The starting design was a 125-residue nanobody directed against the protein SprT from Gammaproteobacteria.

Target sequence: MNTLIQPINTEQQAEVRQETQRYIALAGELLDREFAPIEVKFDLSGTTAGMFKFDGERSLIRYNPWIFAKYYEENLHDTVPHEVAHYIVHSIKGNRRLKPHGREWQSLMQAFGANPSATFKLDLEGIPQRKQRTHDYHCGCRSHEVSTTRHHRMQRGATYLCRYCNGPLKYRGEQGASEVG

Starting nanobody: QVQLQESGGGTVQPGGSLKLSCSAAPELDLSSYAAGWFRQAPGQEREFVAGIDNILGLAYYADSVKGRFTISRDNAMNAVYLQMNSVKAEDTAVYYCAASKNILALRRGERIDYWGQGTQVTVSS

Residues are numbered sequentially along each chain, not by an antibody scheme. All structures and binding effects described here were predicted by computation, not measured in the laboratory.

The nanobody sat against a largely helical surface, using CDR2 and CDR3. In CDR2, I55 rested on target L31, S107, L108 and A111. Its neighbor L56 touched target L31, I92 and E104 and made a backbone hydrogen bond to K93. Binder L58 lay against target R33 and I92, and binder Y60 hydrogen-bonded to the backbone of target L31. In CDR3, I103 also touched target L31, while R107 formed a salt bridge with D32 in a target loop.

This design was the first baseline. Each variant was built on the baseline, the best design up to that point, and compared with it.

## Variant 1: L58G/Y60N

Predicted binding was much weaker with L58G/Y60N, and the complex could not be placed reliably. Glycine removed the side chain that had met target R33 and I92, and asparagine was probably too short to reach the target L31 backbone as tyrosine had. Either loss could have been responsible.

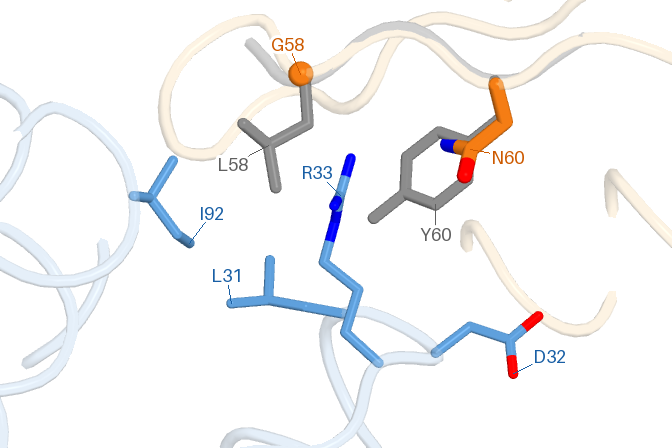
L58G/Y60N laid onto the baseline pose near target L31, D32, R33 and I92, with old side chains gray, new ones orange and target residues blue. The close-ups each come from a single predicted structure, whose polar contacts are dashed; the description keeps to bonds found in a majority of the models.

## Variant 2: L58A

The calculation strongly disfavored L58A, which also gave no dependable binding arrangement. This single mutation showed that trimming the leucine was enough to do the damage. A methyl group presumably could not cover target I92 and the hydrocarbon stem of R33.

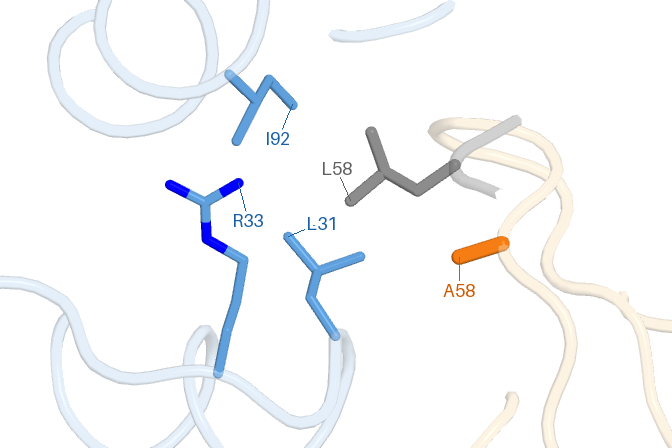
L58A with target L31, R33 and I92.

## Variant 3: L58Q

L58Q made predicted binding far weaker and left the nanobody's position uncertain. Glutamine restored roughly the bulk of leucine but brought a polar amide toward target I92, suggesting that the site needed nonpolar character as well as size.

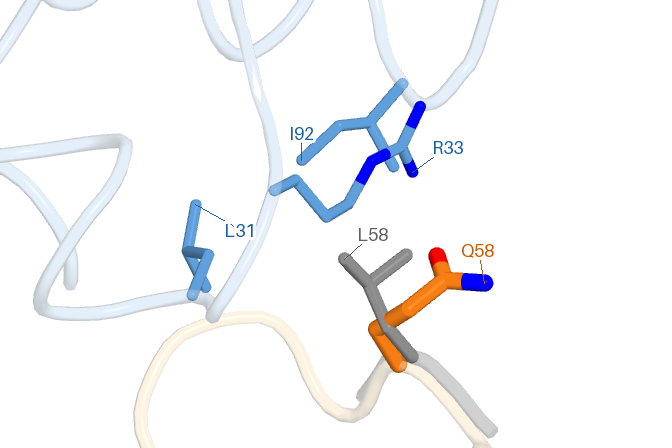
L58Q beside target L31, R33 and I92.

## Variant 4: L56K/L58I

L56K/L58I was heavily disfavored by the calculation, with no trustworthy model of the complex. Lysine would have put a charge against target L31 and I92, close to the positive K93. Isoleucine kept position 58 hydrophobic but branched nearer the backbone. Their effects could not be separated.

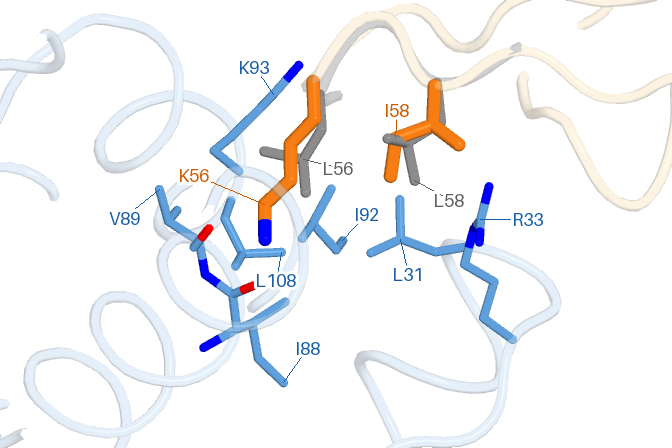
L56K/L58I laid onto the baseline pose among target L31, R33, I88, V89, I92, K93 and L108.

## Variant 5: L58R/R107Y

With L58R/R107Y, predicted binding fell sharply, and no reliable pose emerged. Arginine at binder position 58 might have been repelled by target R33, while tyrosine at 107 could not keep the salt bridge to target D32.

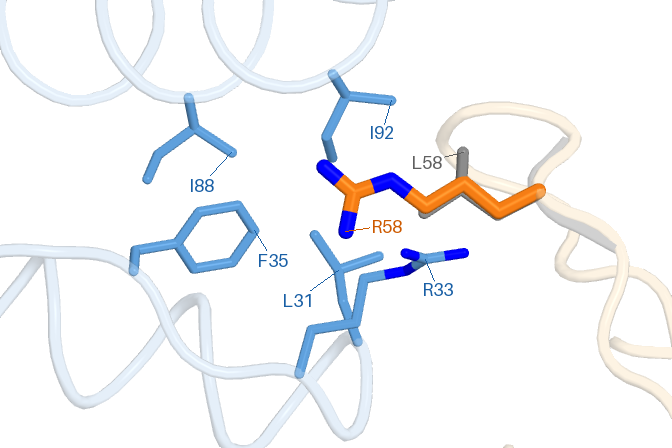
L58R, from a variant laid onto the baseline pose, with target L31, R33, F35, I88 and I92.

## Variant 6: I55Y/L104I

I55Y/L104I was predicted to bind much more weakly, and its placement was unresolved. Binder L104 had only grazed target D32, whereas I55 had nestled against target L31, S107, L108 and A111. A poorly fitting tyrosine ring was therefore a plausible cause, though it was not tested alone.

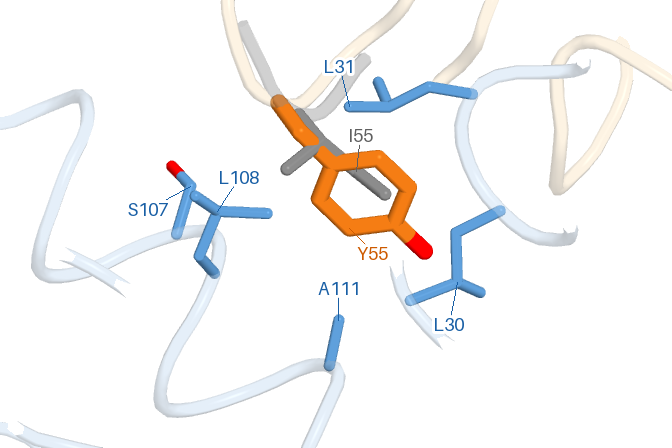
I55Y with target L30, L31, S107, L108 and A111.

## Variant 7: S31G/L58F

The calculation went strongly against S31G/L58F and produced no convincing complex. Binder S31, in CDR1, had made no lasting contact with the target. Phenylalanine may have been the wrong shape for the space by target R33 and I92, although glycine could also have loosened CDR1.

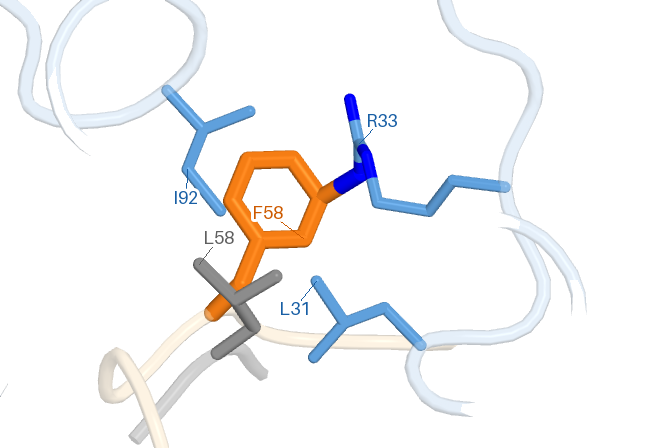
L58F near target L31, R33 and I92.

## Variant 8: Y60E/R107K

Y60E/R107K weakened predicted binding. Binder E60 gained a salt bridge with target R33 in place of tyrosine's hydrogen bond to the L31 backbone, and binder K107 kept the salt bridge with target D32. Matching charges was evidently not enough, perhaps because exposed ion pairs contribute little in water. The starting design remained the baseline.

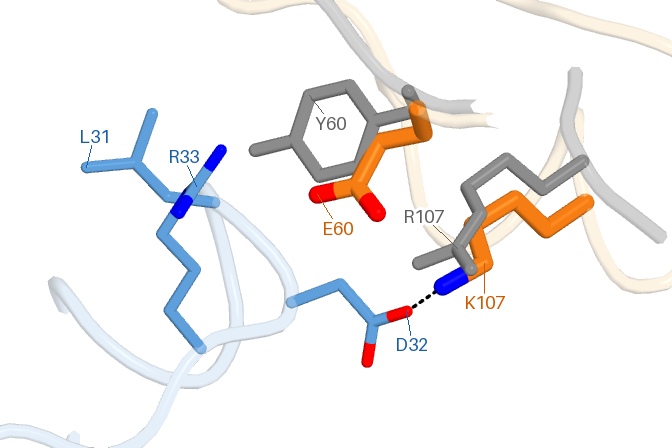
Y60E/R107K with target L31, D32 and R33.

## Variant 9: L56F/L104R

Predicted binding was stronger with L56F/L104R, which became the new baseline. Binder F56 kept leucine's contacts with target L31, I92 and E104 and reached further, to I88 and V89, although the backbone hydrogen bond to K93 was no longer seen. Where binder L104 had just brushed target D32, R104 lay against both E29 and D32.

The ring probably filled the hydrophobic patch more completely, and arginine suited its acidic neighbors, but neither could be credited alone. The gain came despite binder I55 losing touch with target A111, and binder L58 with target R33.

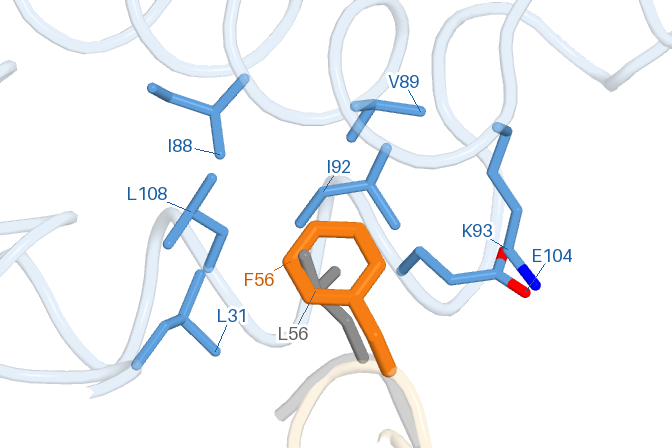
L56F among target L31, I88, V89, I92, K93, E104 and L108.

## Variant 10: I55M/L58W

I55M/L58W was strongly disfavored by the calculation. Binder M55 added target L30 and S107 to isoleucine's contacts with L31 and L108. The much larger W58 still touched only target I92, and binder F56 lost target I88. The extra bulk may have kept CDR2 from seating fully.

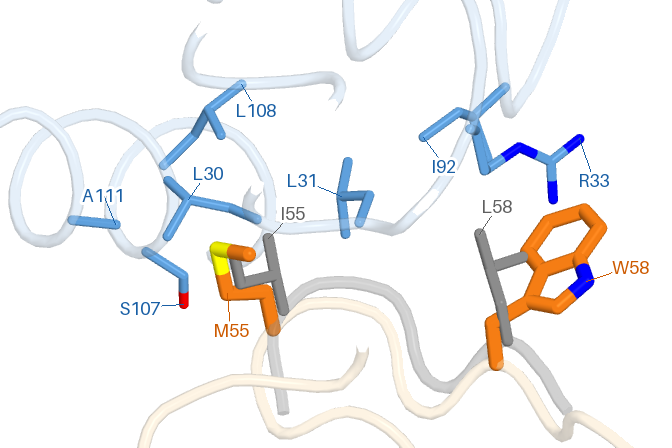
I55M/L58W with target L30, L31, R33, I92, S107, L108 and A111.

## Variant 11: I55Y/R104N

Combining I55Y with R104N gave weaker predicted binding. Binder Y55 kept target L31 and picked up S107 and A111, but gave up the hydrophobic L108. The shorter, neutral N104 still touched target D32 but no longer E29. Both changes could have contributed.

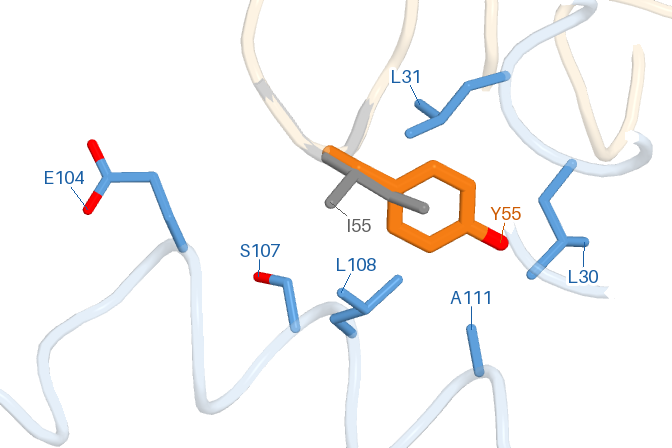
I55Y with target L30, L31, E104, S107, L108 and A111.

## Variant 12: N54P/A59L

The calculation favored N54P/A59L, and both mutations joined the baseline. Neither CDR2 position touched the target consistently before or after, so the contacts did not explain the gain. Proline restricts the backbone and might have steadied the loop, but that remained conjecture.

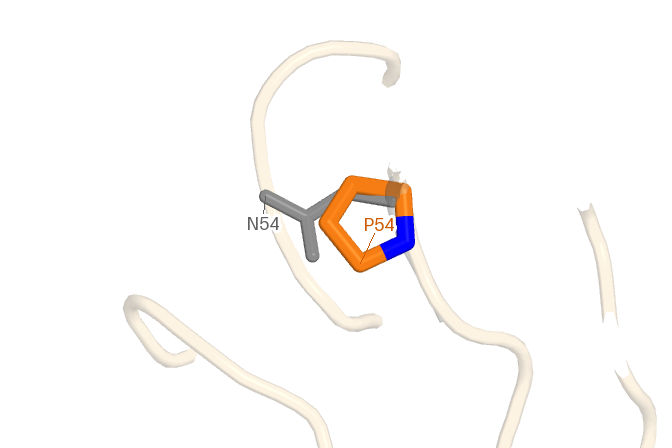
N54P, with no target residue close enough to be drawn.

## Variant 13: F56Y/R107N

Predicted binding became far weaker with F56Y/R107N, and the nanobody shifted on the target. Binder Y56 hydrogen-bonded to the backbone of target E104 and touched L108, but lost phenylalanine's contacts with I88, V89 and K93. Binder N107 made a hydrogen bond to target D32 instead of a salt bridge. Binder I55 also came away from target L31 and L108, and binder R104 from target E29. The added hydroxyl may have drawn the ring out of its nonpolar site, though the lost charge could have mattered too.

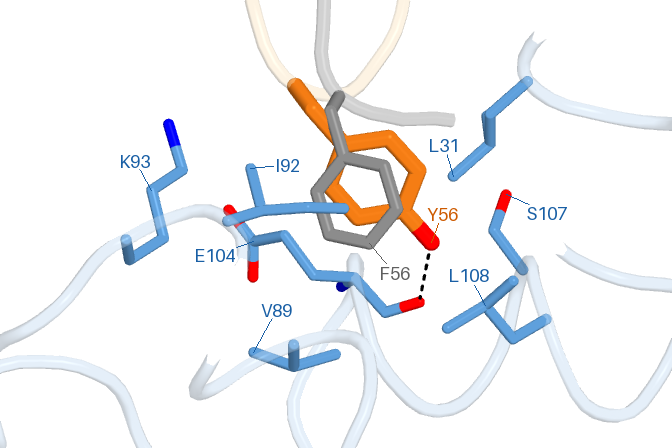
F56Y with target L31, V89, I92, K93, E104, S107 and L108.

## Variant 14: R104V

R104V was disfavored by the calculation. Valine still touched target D32 but lost E29, as asparagine had. This single mutation showed that binder R104 was contributing, probably through its reach and its positive charge beside acidic residues.

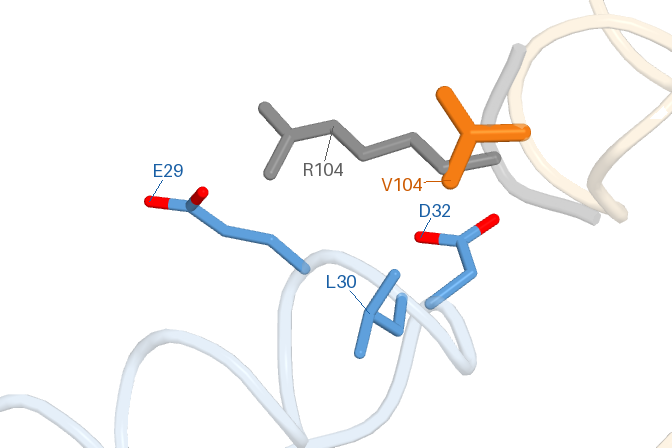
R104V with target E29, L30 and D32.

## Variant 15: I103M

I103M strengthened predicted binding and was kept. Isoleucine had touched only target L31, whereas methionine met L31 and D32, and its backbone hydrogen-bonded to that of target L30. Binder N102 now rested on target E29, and binder R104 gained hydrogen bonds to the backbones of target G28 and E29. Removing the branch next to the backbone probably let CDR3 settle closer.

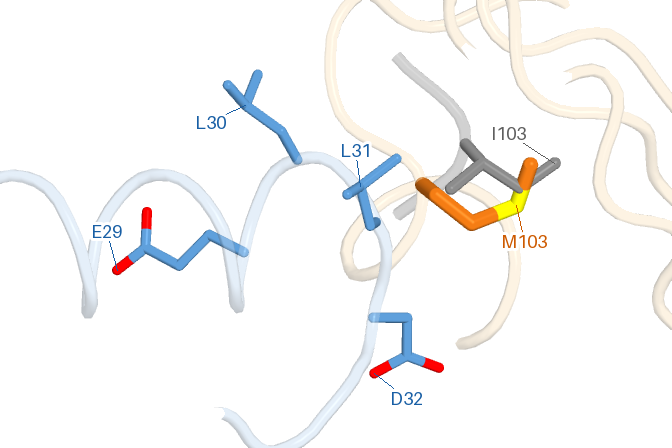
I103M with target E29, L30, L31 and D32.

## The final design

The best design overall carried N54P/L56F/A59L/I103M/L104R. Its predicted binding was much stronger than that of the starting design, and its interface was modelled with confidence.

Final sequence: QVQLQESGGGTVQPGGSLKLSCSAAPELDLSSYAAGWFRQAPGQEREFVAGIDPIFGLLYYADSVKGRFTISRDNAMNAVYLQMNSVKAEDTAVYYCAASKNMRALRRGERIDYWGQGTQVTVSS

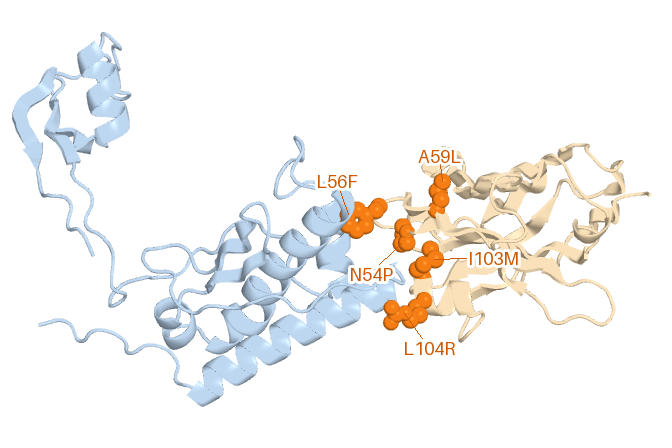
The final complex, with the target pale blue, the binder pale orange and side chains that differ from the start as orange spheres.

## What the target wants

The predictions favored hydrophobic CDR2 side chains of the right shape around target L31 and I92. Binder I55 covered target L31, S107 and L108, F56 reached target I88 and V89, and L58 lay against target R33 and I92. Every variant replacing L58 fared far worse, although only alanine and glutamine were tested alone. Binder Y60 supplied a hydrogen bond to the target L31 backbone, and the P54/L59 pair helped without direct contact.

In CDR3, the calculation favored flexible, unbranched M103 and arginine at 104, lying close enough to hydrogen-bond with the target backbone from G28 to L30. Binder R104 and R107 both formed salt bridges with target D32 in the final model.

The predictions argued most directly against a small or polar residue at binder position 58 and a short, neutral one at 104. Paired mutations also cautioned against larger residues at 55 and 58, polar groups at 56, and replacing Y60 or R107.